Engineer: The target is a DUF982 domain-containing protein from Paracoccus: MIEINWGKPLSFVISPEGEVKTFSTLETAAYWLDRKWPVDDVQRRHAAQMLDAAAHCMTPVGTAREAFAHAARSAGFLAVAKPH

The starting antibody Fv, numbered sequentially along each chain, is: VH: QVQLQQSDAELVKPGASVKISCKASGYTFTIYSMHWAKQKPEQGLEWIGYIFPENGNTKYNEKFKGKATLTADKSSSTAYMQLNSLTSEDSAVYFCKRSWPGHWGQGTTLTVSS VL: DIQMTQSPASLSVSVGETVTITCRASENVGSSFAWYQQKQGKSPQLLVYAASDLADGVPSRFSGSGSGTQYSLKINSLQSEDFGSYYCQHSKSGPLTFGGGTRLEIK

Predicted structure:
Amino acid sequence: MIEINWGKPLSFVISPEGEVKTFSTLETAAYWLDRKWPVDDVQRRHAAQMLDAAAHCMTPVGTAREAFAHAARSAGFLAVAKPH
Amino acid sequence: QVQLQQSDAELVKPGASVKISCKASGYTFTIYSMHWAKQKPEQGLEWIGYIFPENGNTKYNEKFKGKATLTADKSSSTAYMQLNSLTSEDSAVYFCKRSWPGHWGQGTTLTVSS
Amino acid sequence: DIQMTQSPASLSVSVGETVTITCRASENVGSSFAWYQQKQGKSPQLLVYAASDLADGVPSRFSGSGSGTQYSLKINSLQSEDFGSYYCQHSKSGPLTFGGGTRLEIK
């Protein structure tokens, strides 16, 4: 099963003003990597590929989740506990 | 900016084959699978299948096995769909669509007419 | 295969009205669910991803809701540019089937 959500949500501060975004699904993470990402680095491209592989049952969802977290940190997003 | 540019409309005779192209730009072609869909006039959308350009792996809707063949050329960032043994039932608009998050080509109209 | 049952097939409504379109999946698709708008002669455009998240540039009068097997698209205070066809699609597993579509026409 690809996933209904990816387990424990991931939350990051995404703006200098302190806005927090919580990511609970492959679909939301994929949209953000495609449309709302501030950098185009190897971590972004790797996370996008891992999300696509997970959506096609080629890799565990947890692996895609970890790749996304790495890409978020590389993009300068600050990990935070949810909910505030 | 992600773009999927499809080849021009085709008018063909029954029994022929056609190859529709979908040229991708604005992203790394091999990261995402490419999906194809069929839409008959005034009707809904049907999913045909997908291809992973990275390795050429495909998956098809059973309805389209033997009808459609999906390929990809990494060097030109272009996905292809070949349709064989055309009949009037194959007359439709065909779309390519990138996996995540809903980037579509403009569509290619296929008309099969004697 | 997961079947997507979309209703109604068509609606005639006036500008300013509120519309709800529903889609039922034959099995749990979770958040692997999207809504598309298609204007005549155009390709589908993403409205809602992950069941309830609006795509960028989509007016706030659109909202998606639902989980499991039952999903809805609501359009508040319909505008003239909202007429066209609407499709649901699941992305849970292949084949990635679409709903049969809803044609939204001016009354």

Analyst: All structures and outcomes here are computed predictions, with no binding measurements behind them.

Engineer: The first variant takes light-chain asparagine 28 to glutamate, serine 32 to leucine and aspartate 53 to lysine. Asn28 has no steady contact; Ser32 and Asp53 hydrogen-bond to target Glu27 and Thr28, respectively.

Analyst: It scores far below the starting design, with no reliable placement on the target. Losing both hydrogen bonds could be responsible.

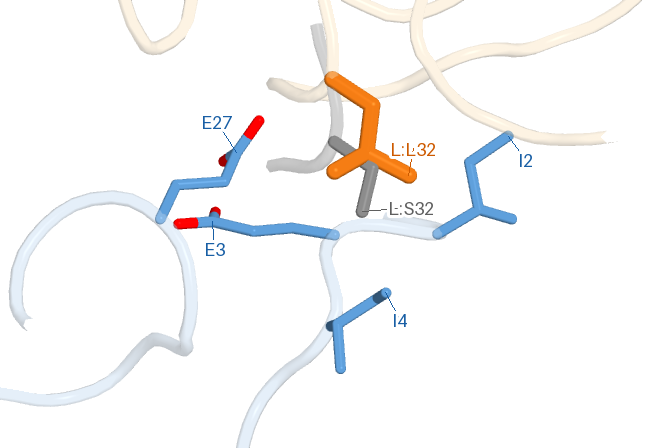
Light-chain serine 32 to leucine near target Ile4 and Glu27, with the old side chain gray, the new orange and target residues blue. The close-ups each come from a single predicted structure, whose polar contacts are dashed; the text follows the consensus of the predictions, so the two can differ.

Engineer: What about heavy-chain proline 101 to tryptophan with light-chain aspartate 56 to asparagine? Pro101 contacts target Tyr31, Asp34 and Arg35; Asp56 contacts target Tyr31 and salt-bridges Lys36.

Analyst: The pair is predicted to be harmless, but brings no gain and is not kept. Trp101 rests against target Glu27 and Tyr31, while Asn56 hydrogen-bonds to target Tyr31, Arg35 and Lys36, perhaps offsetting the lost salt bridge.

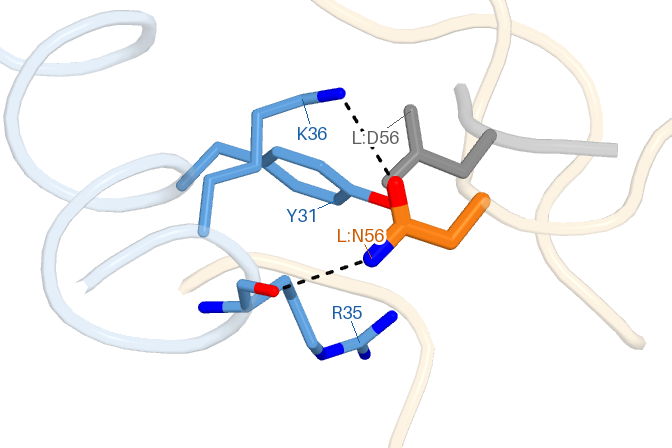
Light-chain aspartate 56 to asparagine beside target Tyr31, Arg35 and Lys36.

Engineer: And heavy-chain isoleucine 31 to tyrosine, tyrosine 32 to phenylalanine and phenylalanine 52 to leucine? Ile31 lies against target Arg45, Ala48 and Gln49, Tyr32 against Ala48, and Phe52 against Met58.

Analyst: These are predicted to diminish binding sharply. No dependable complex emerges, so the cause stays open.

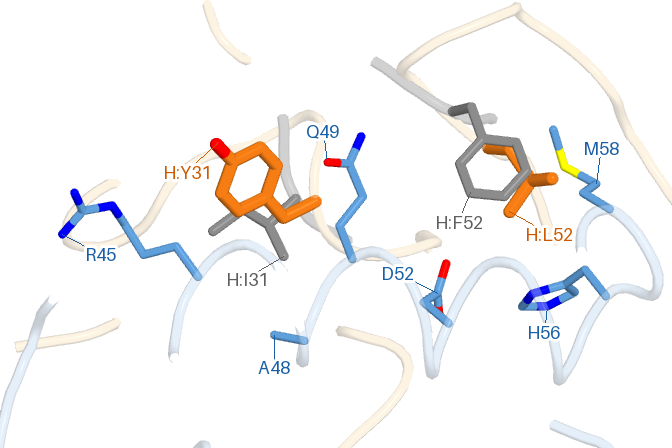
Heavy-chain isoleucine 31 to tyrosine and phenylalanine 52 to leucine, with target Arg45, Gln49 and Met58.

Engineer: Take heavy-chain isoleucine 31 to threonine, with light-chain serine 32 to tyrosine and serine 93 to asparagine. Ile31 covers target Ala48 and its neighbors, Ser32 bonds to target Glu27, and Ser93 has no lasting contact.

Analyst: This is predicted to be very harmful, and the pose is uncertain. Bulk at light-chain 32 is a recurring suspect.

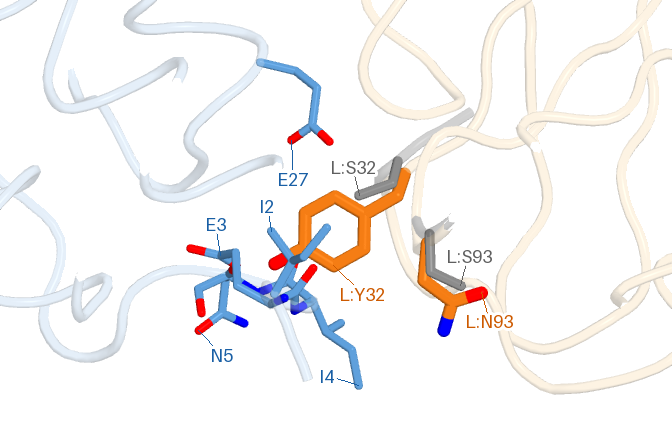
Light-chain serine 32 to tyrosine and serine 93 to asparagine, overlaid on the earlier pose near target Ile4 and Glu27.

Engineer: How about heavy-chain phenylalanine 52 to serine, with light-chain asparagine 28 to tryptophan and glycine 30 to leucine? Only Phe52 has a steady contact, with target Met58.

Analyst: It falls far below the running best, without a trustworthy pose. Serine may be too small to cover the methionine, though the light-chain edits could also matter.

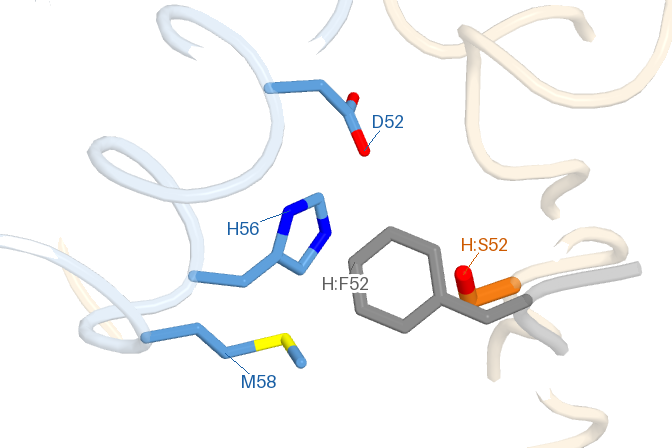
Heavy-chain phenylalanine 52 to serine, overlaid on the earlier pose near target His56 and Met58.

Engineer: Consider heavy-chain serine 33 to asparagine and tyrosine 50 to threonine, plus light-chain asparagine 28 to tryptophan. Ser33 hydrogen-bonds to target Asp52 and His56, Tyr50 leans on that histidine, and Asn28 is unengaged.

Analyst: Predicted binding diminishes greatly, and no convincing arrangement appears. Changing two partners of target His56 at once may be costly.

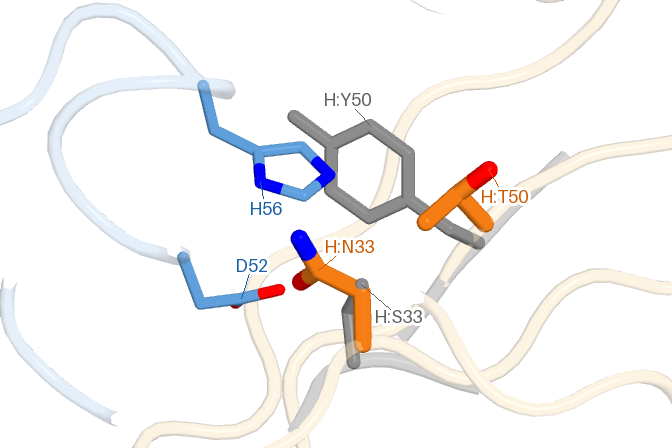
Heavy-chain serine 33 to asparagine and tyrosine 50 to threonine, overlaid on the earlier pose by target Asp52 and His56.

Engineer: What of heavy-chain isoleucine 31 to valine, with light-chain glycine 30 to phenylalanine and serine 91 to aspartate? Ile31 meets target Arg45, Ala48 and Gln49, Gly30 has no steady partner, and Ser91 grazes target Glu27.

Analyst: The set is predicted to be strongly harmful, leaving the placement unresolved. The new aspartate might repel target Glu27.

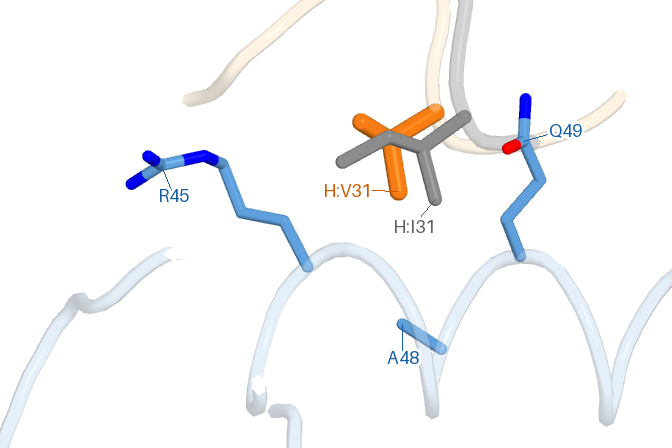
Heavy-chain isoleucine 31 to valine, overlaid on the earlier pose by target Arg45, Ala48 and Gln49.

Engineer: And light-chain tyrosine 49 to phenylalanine alone? This framework residue sits against target Thr28 and Tyr31.

Analyst: It scores level with the running best, which stays. Phe49 keeps both contacts, suggesting the hydroxyl contributes little.

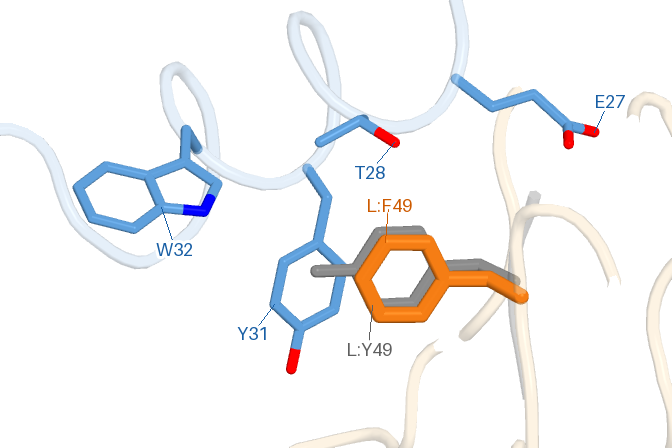
Light-chain tyrosine 49 to phenylalanine beside target Thr28 and Tyr31.

Engineer: Take heavy-chain tryptophan 100 to histidine, with light-chain serine 32 to tyrosine and alanine 55 to threonine. Trp100 nestles among target Leu26, Glu27, Ala30, Asp52 and Ala55. Light-chain Ser32 and Ala55 contact target Glu27 and Tyr31, respectively.

Analyst: It scores far lower, with no credible pose. Histidine may be too polar for that largely hydrophobic patch, but light-chain Tyr32 is also suspect.

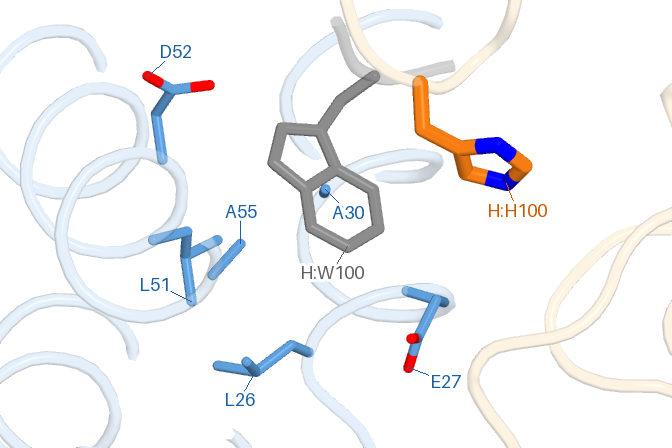
Heavy-chain tryptophan 100 to histidine, overlaid on the earlier pose among target Leu26, Ala30 and Leu51.

Engineer: How about heavy-chain histidine 35 to arginine and serine 99 to glutamate, plus light-chain asparagine 28 to threonine? His35 brushes target His56, Ser99 hydrogen-bonds to target Asp52, and Asn28 has no regular partner.

Analyst: A large loss of binding is predicted, and the docking is uncertain. Glu99 would plausibly put one negative charge against another.

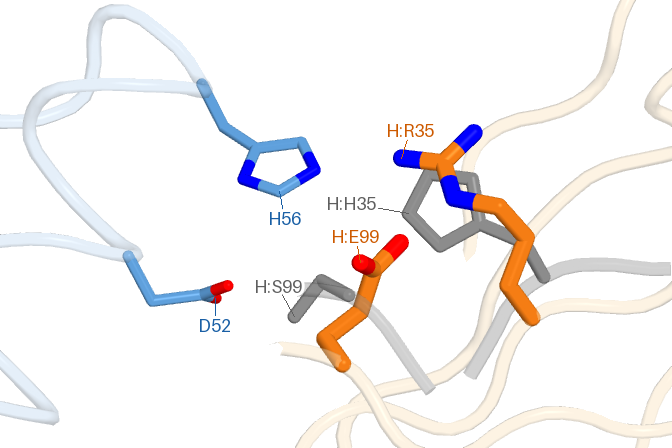
Heavy-chain serine 99 to glutamate and histidine 35 to arginine, overlaid on the earlier pose by target Asp52 and His56.

Engineer: What about heavy-chain isoleucine 31 to threonine and serine 99 to methionine, with light-chain serine 32 to alanine? Ile31 touches target Arg45, Ala48 and Gln49; the serines bond to target Asp52 and Glu27, respectively.

Analyst: Together they are predicted to be helpful and become the running best. Thr31 retains target Ala48 and Gln49, Met99 lies across target Asp52 and His56, and Ala32 only skims target Glu27. Heavy-chain Thr30 and Ser33 gain hydrogen bonds to target Gln49 and Asp52. No edit can take sole credit, but the light-chain Ser32 bond appears dispensable.

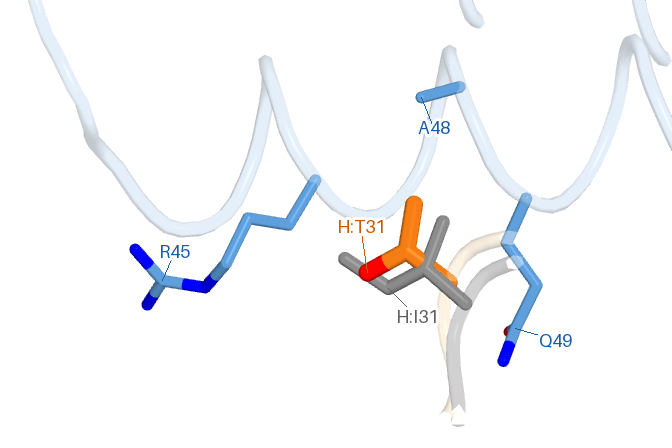
Heavy-chain isoleucine 31 to threonine beside target Arg45, Ala48 and Gln49.

Engineer: From there, heavy-chain tyrosine 50 to lysine and glutamate 54 to isoleucine? Tyr50 rests on target His56, and Glu54 grazes target Gln49.

Analyst: The variant scores far below the running best. Lys50 still contacts target His56 and adds a hydrogen bond, while Ile54 has no steady partner. A flexible, charged side chain may replace the ring poorly.

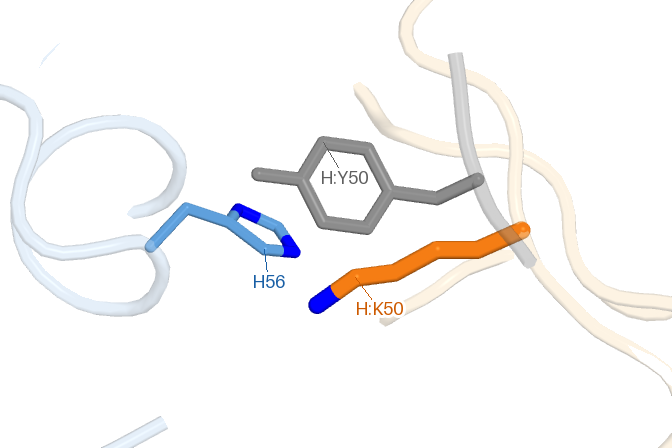
Heavy-chain tyrosine 50 to lysine beside target His56.

Engineer: And light-chain serine 93 to glycine? That CDR-L3 serine makes no steady contact.

Analyst: It is predicted to boost binding greatly and is carried forward. Gly93 forms a backbone-to-backbone hydrogen bond with target Ala55. Glycine allows backbone angles that other residues disfavor, which probably lets the loop settle against the target.

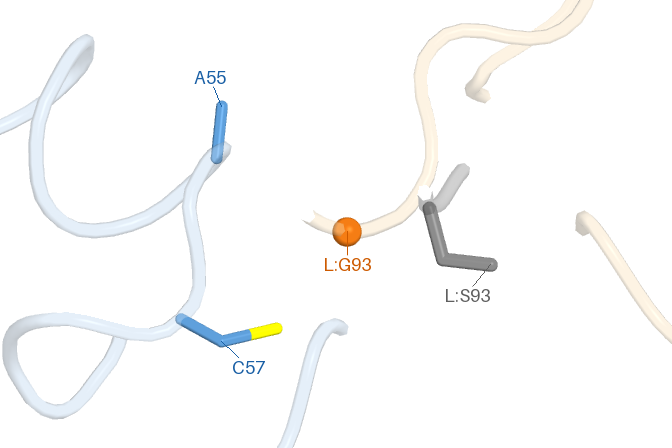
Light-chain serine 93 to glycine near target Ala55 and Cys57.

Engineer: Consider heavy-chain tyrosine 32 to histidine, with light-chain tyrosine 49 to histidine and aspartate 56 to glutamine. Tyr32 contacts target Ala48, Tyr49 and Asp56 contact target Tyr31, and Asp56 also salt-bridges target Lys36.

Analyst: That is predicted to be very harmful. His49 keeps its contact, but His32 and Gln56 make only glancing ones, and the salt bridge disappears. Since asparagine is tolerated at light-chain 56 in an earlier pair, lost hydrogen bonds may matter more than charge.

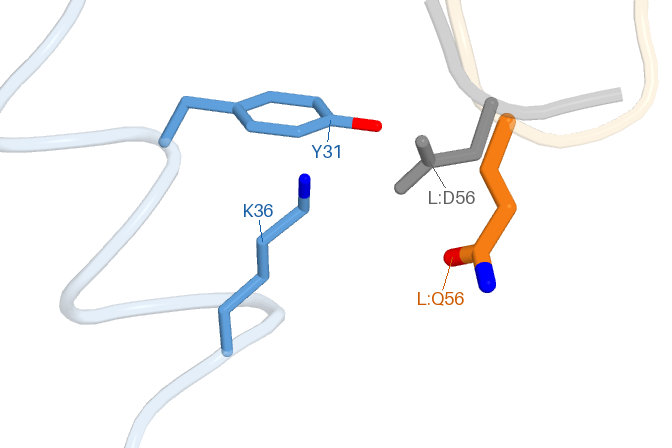
Light-chain aspartate 56 to glutamine near target Tyr31 and Lys36.

Engineer: What of heavy-chain tyrosine 32 to phenylalanine and phenylalanine 52 to arginine? Tyr32 touches target Ala48; Phe52 now spans target Asp52, His56 and Met58.

Analyst: Predicted binding diminishes steeply. Phe32 keeps its contact, and Arg52 salt-bridges target Asp52 and retains Met58 but leaves His56. Aromatic packing may be worth more here than a charge pair, although Phe32 is not cleared.

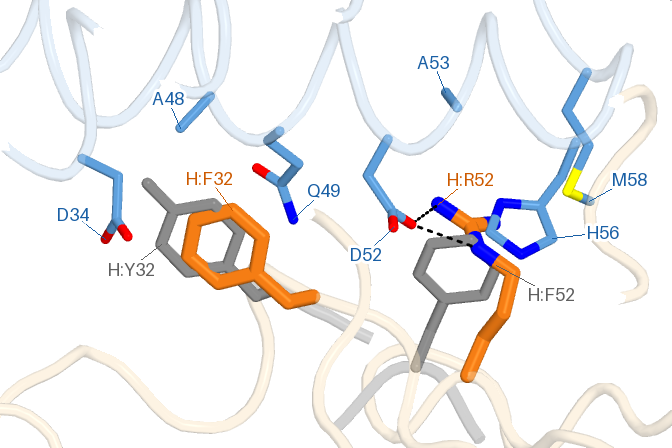
Heavy-chain phenylalanine 52 to arginine and tyrosine 32 to phenylalanine, with target Ala48, Asp52, His56 and Met58.

Engineer: And light-chain alanine 32 to phenylalanine? The alanine just brushes target Glu27.

Analyst: It scores far below the running best, with no reliable pose. This single edit, alongside the leucine and tyrosine variants, suggests the site lacks room for bulk.

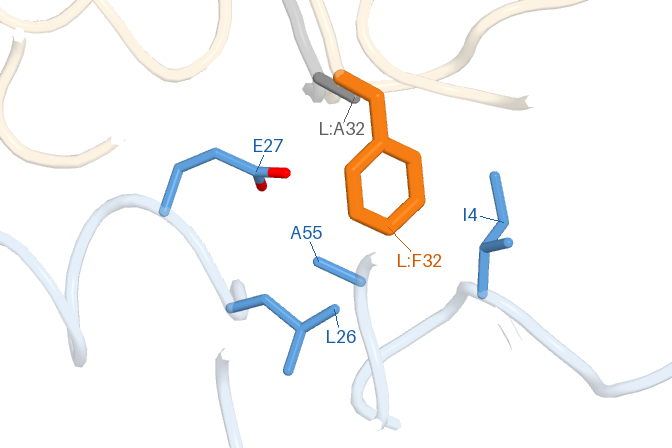
Light-chain alanine 32 to phenylalanine, overlaid on the earlier pose near target Ile4, Leu26 and Glu27.

Engineer: How about heavy-chain arginine 98 to lysine? Arg98 salt-bridges target Asp34.

Analyst: It is predicted to be harmful, though less drastically. Lys98 keeps the bridge while nearby contacts shift, so the cause is unclear; arginine's broader charged group may fit better.

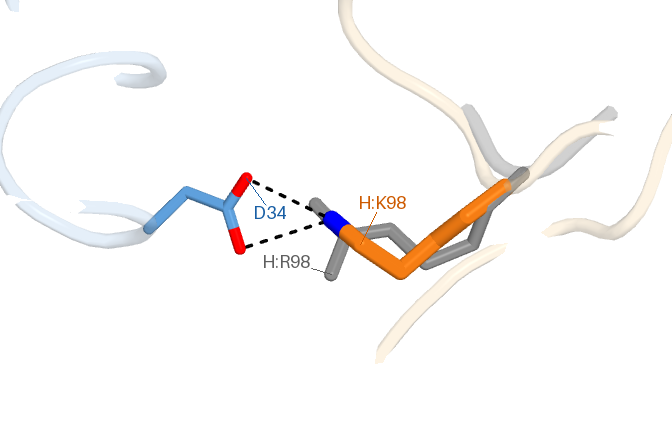
Heavy-chain arginine 98 to lysine beside target Asp34.

Engineer: And heavy-chain tryptophan 100 to phenylalanine with proline 101 to glycine? Trp100 now contacts target Leu26, Glu27, Ala30, Leu51 and Ala55; Pro101's backbone hydrogen-bonds to target Arg35.

Analyst: The pair scores above the running best and is kept. Phe100 sits among target Leu26, Ala30, Leu51 and Asp52, and Gly101 preserves the backbone bond. Light-chain Leu46 and Tyr49 pick up target Tyr31 and Thr28. A smaller ring on a more flexible loop may seat better, though the edits' effects cannot be separated.

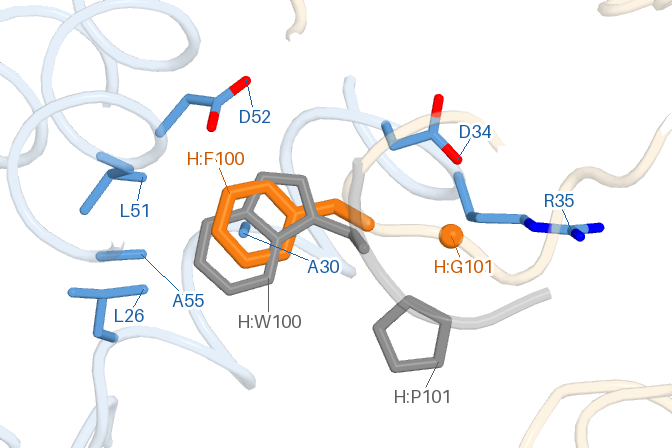
Heavy-chain tryptophan 100 to phenylalanine and proline 101 to glycine, with target Leu26, Ala30, Arg35 and Leu51.

Engineer: Which design comes out best overall?

Analyst: That one, which scores far above the start with a confidently predicted interface. It carries heavy-chain Thr31, Met99, Phe100 and Gly101, and light-chain Ala32 and Gly93: VH: QVQLQQSDAELVKPGASVKISCKASGYTFTTYSMHWAKQKPEQGLEWIGYIFPENGNTKYNEKFKGKATLTADKSSSTAYMQLNSLTSEDSAVYFCKRMFGGHWGQGTTLTVSS VL: DIQMTQSPASLSVSVGETVTITCRASENVGSAFAWYQQKQGKSPQLLVYAASDLADGVPSRFSGSGSGTQYSLKINSLQSEDFGSYYCQHSKGGPLTFGGGTRLEIK

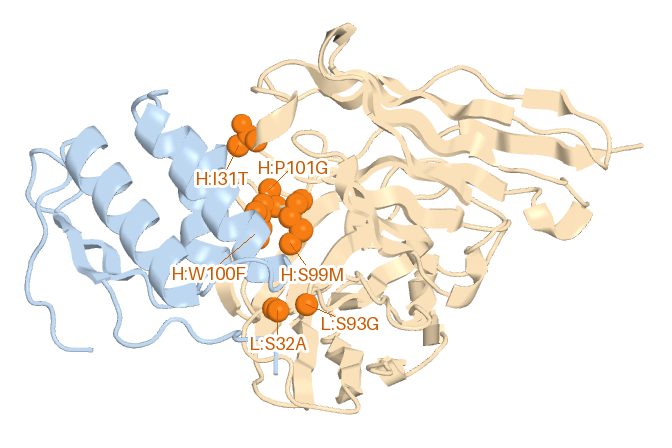
The final complex, target pale blue and binder pale orange, with side chains that differ from the start as orange spheres.

Engineer: What does this target want from a binder?

Analyst: On the heavy chain, the predictions favor a hydrophobic ring at 100 against target Leu26, Ala30 and Leu51, and aromatics at 50 and 52 over target His56 and Met58. They also favor Ser33 and an uncharged residue at 99 beside target Asp52, and Arg98 facing target Asp34.

On the light chain, they favor glycine at 93 for backbone bonding to target Ala55, tyrosine or phenylalanine at 49 against target Tyr31, and a short hydrogen-bonding side chain at 56 near target Lys36.

They argue against bulk at light-chain 32 and, less certainly because those edits come in groups, against charged residues at heavy-chain 50, 52 or 99.